Side-chain replacements in a minibinder against a TetR family regulator

The starting design is a helical minibinder of 63 residues, modelled against a TetR family transcriptional regulator from Anaerospora hongkongensis. All structures here are computed, and each effect comes from comparing the scores of predicted interfaces, not from measurement.

Target: MTKENIIIASLRLFLMKGYAAVSLMDVAKEVGITKGGIYHYFSSKEELLNVAIYFFLDRFEEKYMSLLTKNESIQAILECLLVKQEQETYVAALLGTEEKFNIDYAHSGIEIVRKIPGVLARMEQINAAVCELFTKKIEQAIQAGQVKDCGDSYASAASILSMIQGYKSLGEQFQTEAMRKRLADTIWQSIKK

Starting design: DDDDDDDVEASIRSMTPEDIRALARRVVAAGGFLAFYQTVRFVYYATDEQVEIFEEAIDELLS

Predicted starting complex, target first:
Amino acid sequence: MTKENIIIASLRLFLMKGYAAVSLMDVAKEVGITKGGIYHYFSSKEELLNVAIYFFLDRFEEKYMSLLTKNESIQAILECLLVKQEQETYVAALLGTEEKFNIDYAHSGIEIVRKIPGVLARMEQINAAVCELFTKKIEQAIQAGQVKDCGDSYASAASILSMIQGYKSLGEQFQTEAMRKRLADTIWQSIKK
Amino acid sequence: DDDDDDDVEASIRSMTPEDIRALARRVVAAGGFLAFYQTVRFVYYATDEQVEIFEEAIDELLS
């Protein structure tokens, strides 16, 4: 409880303001405890950053994987991941700062790479795990007669996940609910049997 | 010892200032986990000079 509250508060502050700009006193104030209360759980700001970033990545992976396992159809998966973006809204809700989270990726990313050498590998591990699970969902849909057998379910999964993640990079005009529904429908029409 | 890491590093290291500014625009437009991943991946392989260009581009876009 208290330890997790410290982690969440520090993550929010680090991602909103940048690692260098945040002190342990700022975190303590955010949580409503003393600086000594922080030191009960963490020996340094760097340790707290490390724990907070892995906590964030673990929660993101956990939610993403659950959206794949709880849904029995590819259509429902596309609804959750692309139309509703539930993996992103979950993270935003956890942090409470969706807009500010977006604002400071450069400062946060630079310091995170320098302080946590394993972070990229962990993120790539998440991408691989998600792709492997989605491949299994596609294979199940092929066996159920719902999806075309294209001959390479892994490449199909990777292609779809790339579109789910990457369309945002085309610009804000591509980020409307209407566009997300059109993308989801087009993907489904291209693979359905 | 992964050939894929060497290929990614070479690709990122070859980015011009214009390529880096285009990446910054895509990161700001995307937001969320994708923007975070793209930033981490770029910074991991980039030179210090390239990171400076990226950070300046981000700052300009958000000003």
């Amino acid at each position: 409880m208290t330890k997790e509250n410290i982690i969440i508060a520090s993550l929010r502050l680090f991602l909103m303001k940048g690692y260098a700009a945040v002190s342990l006193m700022d975190v303590a104030k955010e949580v409503g405890i003393t600086k000594g209360g922080i030191y009960h759980y963490f020996s340094s700001k760097e340790e707290l950053l490390n724990v907070a970033i892995y906590f964030f990545l673990d929660r993101f992976e956990e939610k993403y994987m659950s959206l794949l396992t709880k849904n029995e159809s590819i259509q429902a998966i596309l609804e959750c991941l692309l139309v509703k973006q539930e993996q992103e809204t979950y993270v935003a809700a956890l942090l409470g700062t969706e807009e500010k989270f977006n604002i400071d990726y450069a400062h946060s990313g630079i310091e995170i790479v320098r302080k946590i050498p394993g972070v990229l590998a962990r993120m790539e591990q998440i991408n691989a795990a998600v792709c492997e699970l989605f491949t299994k969902k596609i294979e199940q849909a092929i066996q159920a007669g719902q999806v075309k057998d294209c001959g390479d379910s892994y490449a199909s999964a990777a292609s779809i996940l790339s579109m789910i993640q990457g369309y945002k990079s085309l610009g804000e005009q591509f980020q409307t609910e209407a566009m997300r529904k059109r993308l989801a429908d087009t993907i489904w029409q291209s693979i359905k049997k | 010892d992964d050939d894929d890491d060497d290929d990614v590093e070479a690709s990122i290291r070859s980015m011009t200032p214009e390529d880096i500014r285009a990446l910054a625009r895509r990161v700001v437009a995307a937001g969320g986990f994708l923007a975070f991943y793209q930033t981490v991946r770029f910074v991991y392989y980039a030179t210090d000079e390239q990171v400076e260009i990226f950070e300046e581009a981000i700052d300009e876009l958000l000003s």

The binder's third helix lays Phe33, Phe36, Tyr37, Val40, Val43 and Tyr44 along a largely nonpolar target surface that includes Phe56, Tyr105, Val113, Leu120 and Met123. Its fourth helix meets the target's Ala106, His107 and Ile110, while its second reaches Ser169 and Gln175. Each step alters the running best, initially this design, and is compared with it.

Step 1. Leu34, in the binder's third helix, only grazes the target's Gln165, Gly166 and Ser169. What does Leu34 to Gln do?

Prediction: The replacement is helpful, and the variant becomes the running best. Gln34 settles against the target's Gln165. An amide probably suits this polar patch better than a hydrocarbon does.

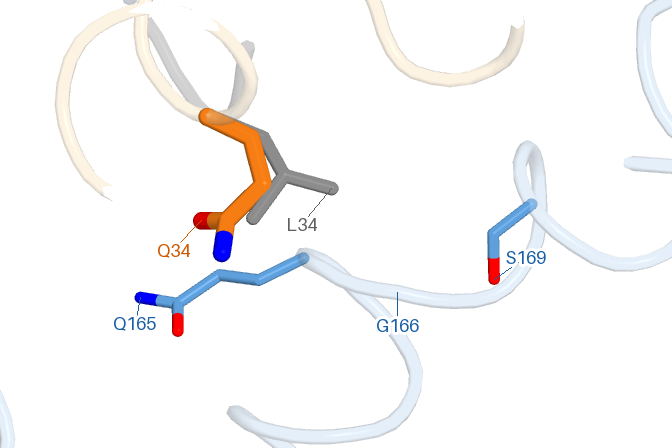
Leu34 to Gln near Gln165, Gly166 and Ser169, with the old side chain gray, the new one orange and target residues blue. The close-ups each come from a single predicted structure, whose polar contacts are dashed; a bond that most other predictions lack is treated as absent in the text.

Step 2. In the third helix, Phe36 touches the target's Phe56, Tyr105, Gly109, Ile112 and Met123; in the fourth, Glu52 has no lasting target contact. How do Phe36 to Met and Glu52 to Asp fare together?

Prediction: The pair is superior by the score and is carried forward. Met36 keeps Tyr105, Ile112 and Met123, while Asp52 stays unengaged. The binder's Phe33 gains Ile126, although Ala29 loses its backbone hydrogen bond to Gln175. Flexible methionine may let the helix seat more comfortably, but neither replacement is tested alone.

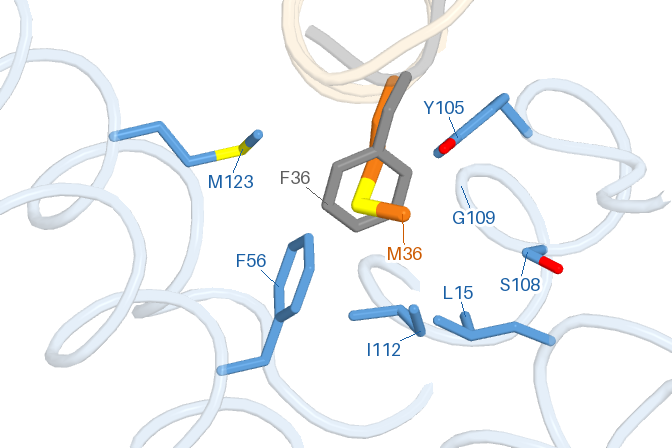
Phe36 to Met among target residues including Phe56, Tyr105, Ile112 and Met123.

Step 3. Glu56, in the binder's fourth helix, does not consistently meet the target. What follows from Glu56 to Asp?

Prediction: It is harmless, and the running best stands. Asp56 keeps the charge and likewise finds no partner.

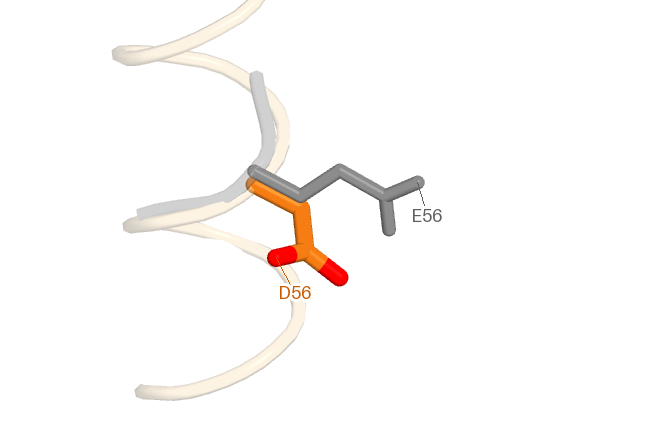
Glu56 to Asp, with no target residue close enough to draw.

Step 4. The third helix's Tyr44 covers the target's Val113, Pro117 and Leu120, and the fourth helix's Phe54 rests on Ile110. What happens with Tyr44 to Ile and Phe54 to Val?

Prediction: This variant is far inferior by the score and is dropped. Ile44 retains only Leu120, and Val54 scarcely reaches Ile110. Despite new backbone hydrogen bonds to the target's Arg114, the binder's Met36 loses Ile112 and Thr39 loses Ala106. The smaller side chains probably leave nonpolar surface uncovered, though the blame cannot be divided.

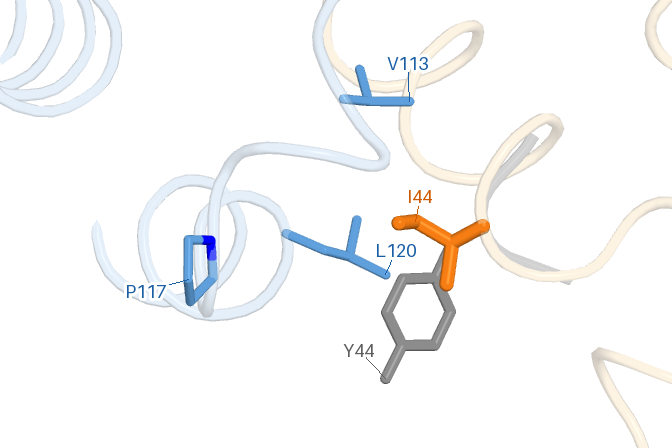
Tyr44 to Ile beside the target's Val113, Pro117 and Leu120.

Step 5. Leu62, late in the fourth helix, brushes Asp104 in a target loop. How does Leu62 to Lys compare?

Prediction: The change is neutral and is not kept. Lys62 forms a salt bridge with Asp104, while the binder's Ala29 loses Ser169. A charge pair at the rim may gain little, since water competes for both partners.

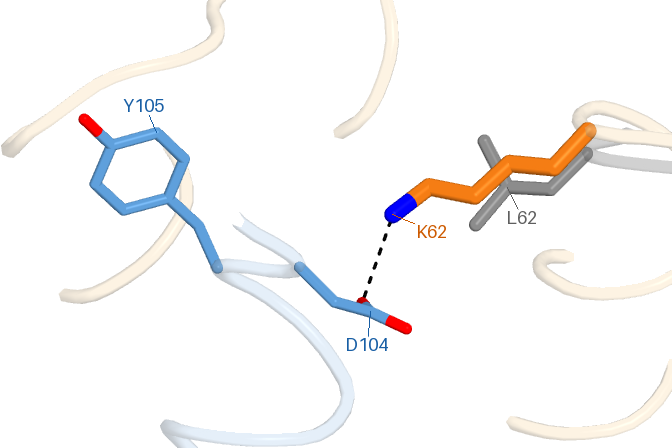
Leu62 to Lys near the target's Asp104 and Tyr105.

Step 6. Thr39, in the third helix, sits against the target's Ala106, Gly109 and Ile110, and Asp59, in the fourth, hydrogen-bonds to His107. What comes of Thr39 to Ala with Asp59 to Thr?

Prediction: Together they are harmless, leaving the running best unchanged. Ala39 keeps Ala106 and Gly109, and Thr59 preserves the hydrogen bond, although the binder's Glu55 slips off His107. Each new residue apparently does enough of the old one's job.

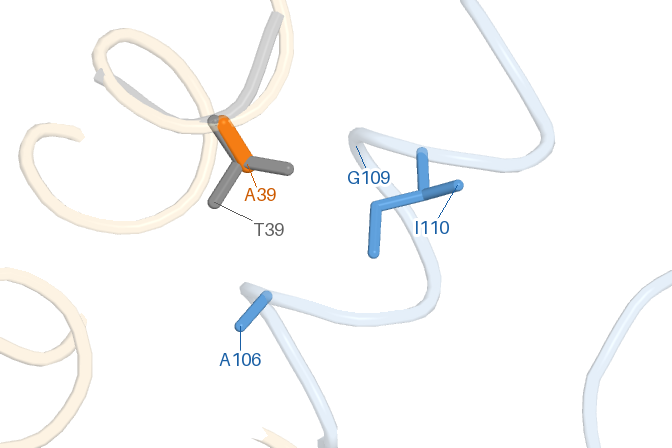
Thr39 to Ala beside the target's Ala106, Gly109 and Ile110.

Step 7. Ala30, in the second helix, skims the target's Lys168, while Phe33, in the third, nestles among Leu57, Phe60, Met123 and Ile126. What is the effect of Ala30 to Val and Phe33 to Arg?

Prediction: The combination is very harmful and is discarded. Val30 reaches Ser169. Arg33 hydrogen-bonds to Asn127 and the backbone of Met123 but gives up Leu57 and Ile126. Putting a charge in a nonpolar pocket is the likely cost, though Val30 may contribute.

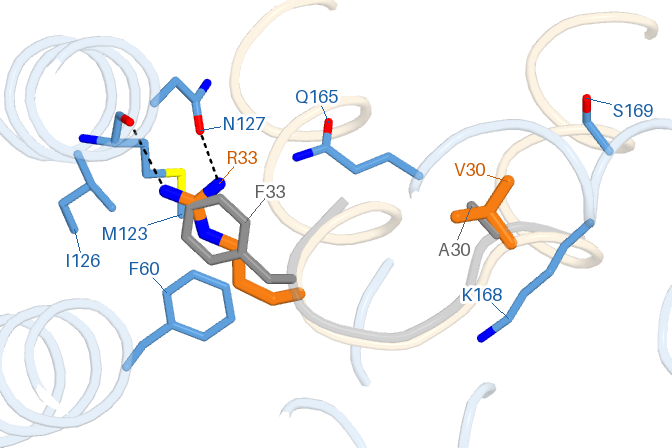
Phe33 to Arg and Ala30 to Val, with target residues including Phe60, Met123, Asn127 and Ser169.

Step 8. Ser14, in the first helix, has no regular target partner, and Val51, in the fourth, lightly touches the target's Arg114. What do Ser14 to Gly and Val51 to Ala bring?

Prediction: The score is about level, so neither is kept. Both positions remain peripheral. The binder's Glu55 gains a salt bridge with Arg114 while Val43 loses Ile110, shifts that may offset each other.

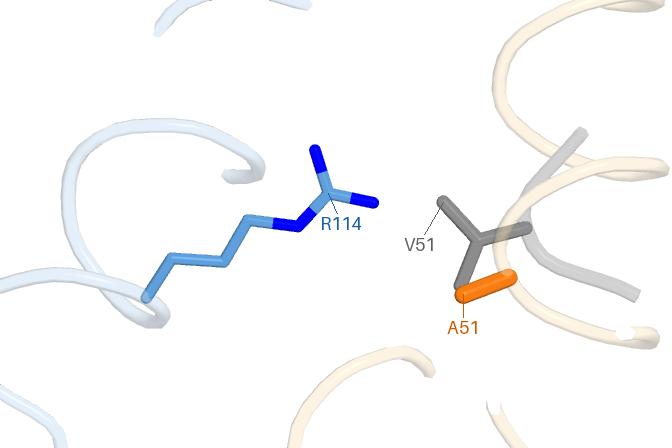
Val51 to Ala near the target's Arg114.

Step 9. Val43, in the third helix, lies against the target's Ile110 and Val113. How does Val43 to Phe turn out?

Prediction: By the score it is far inferior, and valine stays. Phe43 keeps both partners and adds Gly109, but the binder's Ala29, Met36 and Thr39 lose Ser169, Ile112 and Ala106, respectively. The ring seems too bulky here and may lever the helix out of place.

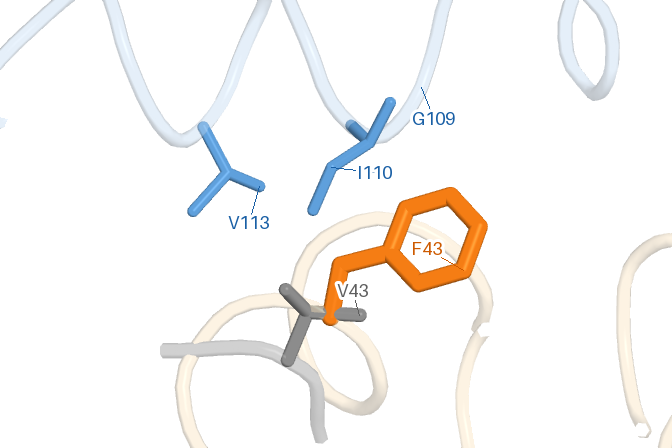
Val43 to Phe against the target's Gly109, Ile110 and Val113.

Step 10. Glu9, in the first helix, makes no persistent contact with the target. What does Glu9 to Gln change?

Prediction: Removing the charge is harmless but is not adopted. Gln9 also stays outside the interface, which probably explains the indifference.

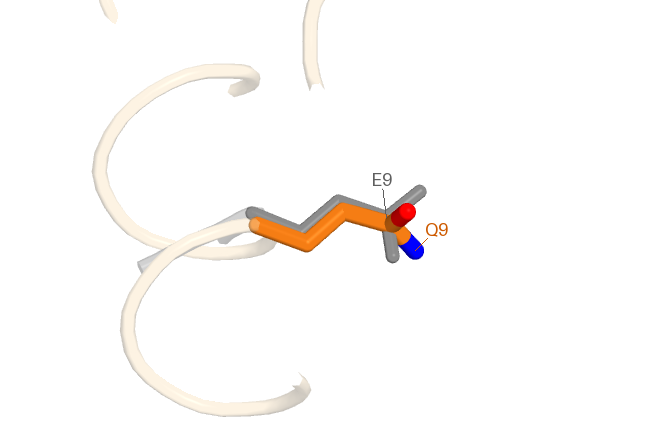
Glu9 to Gln, with no target residue within drawing range.

Step 11. Ile58, in the fourth helix, leans on the target's Ala106 and His107. Where does Ile58 to Val leave the design?

Prediction: It scores about the same, and isoleucine remains. Val58 holds both partners, so the extra carbon appears dispensable.

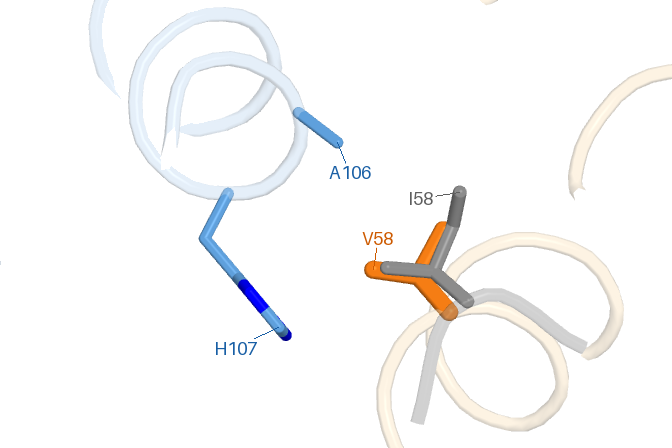
Ile58 to Val beside the target's Ala106 and His107.

Step 12. In the third helix, Tyr37 lies over the target's Leu120, Met123 and Glu124 and hydrogen-bonds to that glutamate, while Thr39 meets Ala106, Gly109 and Ile110. What results from Tyr37 to Lys with Thr39 to Arg?

Prediction: The pair is severely harmful and is set aside. The variant has no reliable modelled placement, so its contacts cannot be read. Losing the ring and crowding a long, charged side chain into position 39 are both plausible causes.

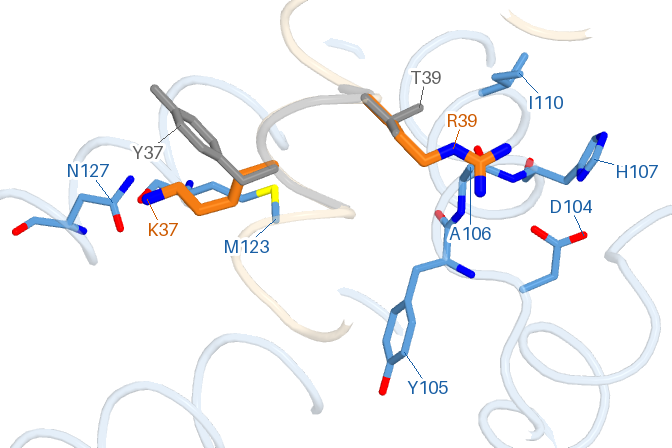
Thr39 to Arg and Tyr37 to Lys, overlaid on the earlier design's pose, with target residues including Ala106, Ile110 and Met123.

Step 13. Thr39 still faces the target's Ala106, Gly109 and Ile110. What does Thr39 to Ala do alone?

Prediction: It is neutral, and the running best holds. Ala39 again keeps Ala106 and Gly109 and releases Ile110, suggesting that a methyl group suffices here.

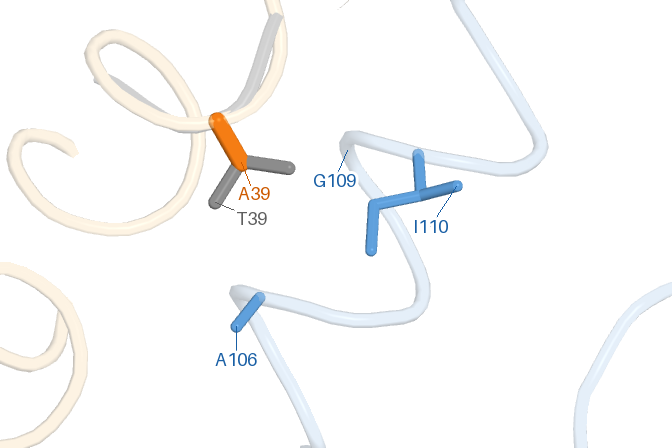
Thr39 to Ala on its own, near the target's Ala106, Gly109 and Ile110.

Step 14. Asp7, in the first helix, forms no stable contact with the target. How does Asp7 to Glu fare?

Prediction: This replacement is harmless and goes no further. Glu7 carries the same charge and is equally unengaged.

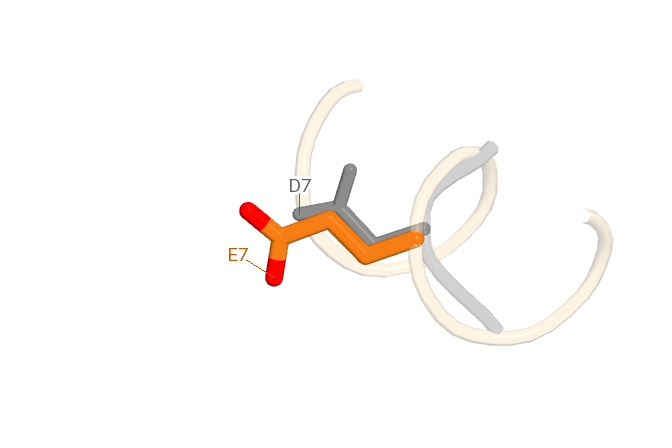
Asp7 to Glu, with no target residue near enough to show.

Step 15. Arg26, in the second helix, just reaches the target's Ser169, and Ile58 contacts Ala106 and His107. What follows from Arg26 to Ala and Ile58 to Ala?

Prediction: The variant is inferior by the score and is not retained. Ala26 still grazes Ser169, but Ala58 leaves His107 and hardly meets Ala106. The binder's Phe54 shifts from Ile110 to Ala106, and Thr39 also loses Ile110. Since valine is tolerated at 58, alanine may be too small, though losing Arg26 could also matter.

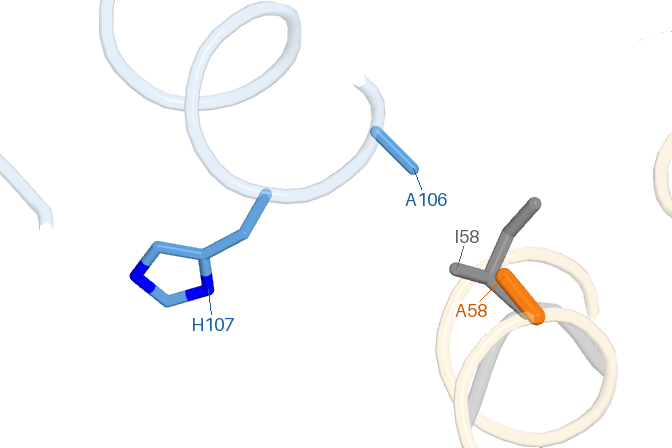
Ile58 to Ala near the target's Ala106 and His107.

Step 16. Thr39 lies on the target helix bearing Ala106, Gly109 and Ile110. What is the effect of Thr39 to Met?

Prediction: It is harmful, so threonine stays. Met39 touches Tyr105 and Gly109 but abandons Ala106 and Ile110, and the binder's Val40 loses Gly109 and Val119. With alanine tolerated and arginine part of a much poorer variant, room here is probably limited.

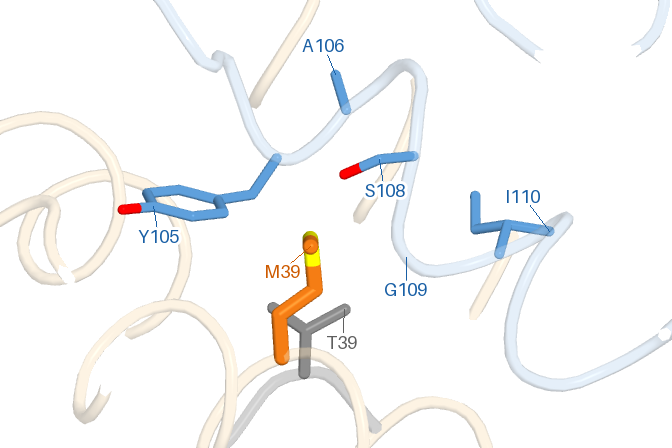
Thr39 to Met among target residues including Tyr105, Ala106, Gly109 and Ile110.

The overall best is the design from step 2, carrying Leu34 to Gln, Phe36 to Met and Glu52 to Asp. It is superior to the start by the score, and its interface is predicted with confidence.

Final design: DDDDDDDVEASIRSMTPEDIRALARRVVAAGGFQAMYQTVRFVYYATDEQVDIFEEAIDELLS

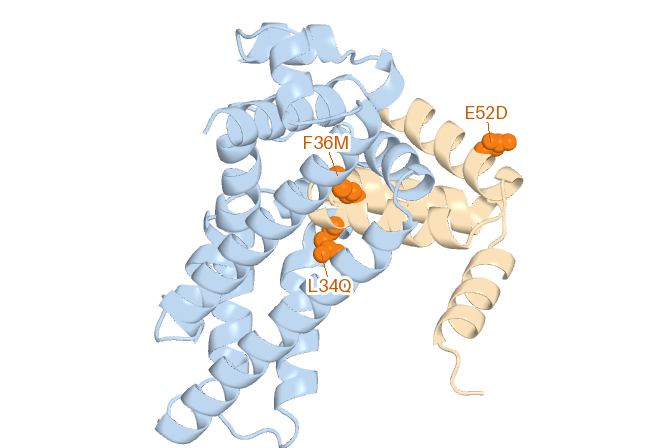
The whole final complex, with the target pale blue, the binder pale orange and side chains that differ from the start as orange spheres.

The predictions favor a binder whose third helix fits closely along the target's nonpolar surface. That means keeping Phe33 in the pocket by the target's Leu57, Phe60 and Ile126, Met36 against Tyr105 and Ile112, and Val40 among Val113, Leu120 and Met123. Aromatic rings at 37, 44 and 54 also look worth keeping, though they were replaced only in pairs. Position 34 prefers glutamine to leucine beside the target's Gln165. Position 39 suits threonine or alanine, 43 a compact valine, and 58 isoleucine or valine, with a hydrogen-bonding residue at 59 for the target's His107.

The predictions argue against bulk at 39 and 43, and against combinations that shrink the main nonpolar side chains or replace them with charges. Added salt bridges at the rim and mild changes away from the interface offer no predicted gain.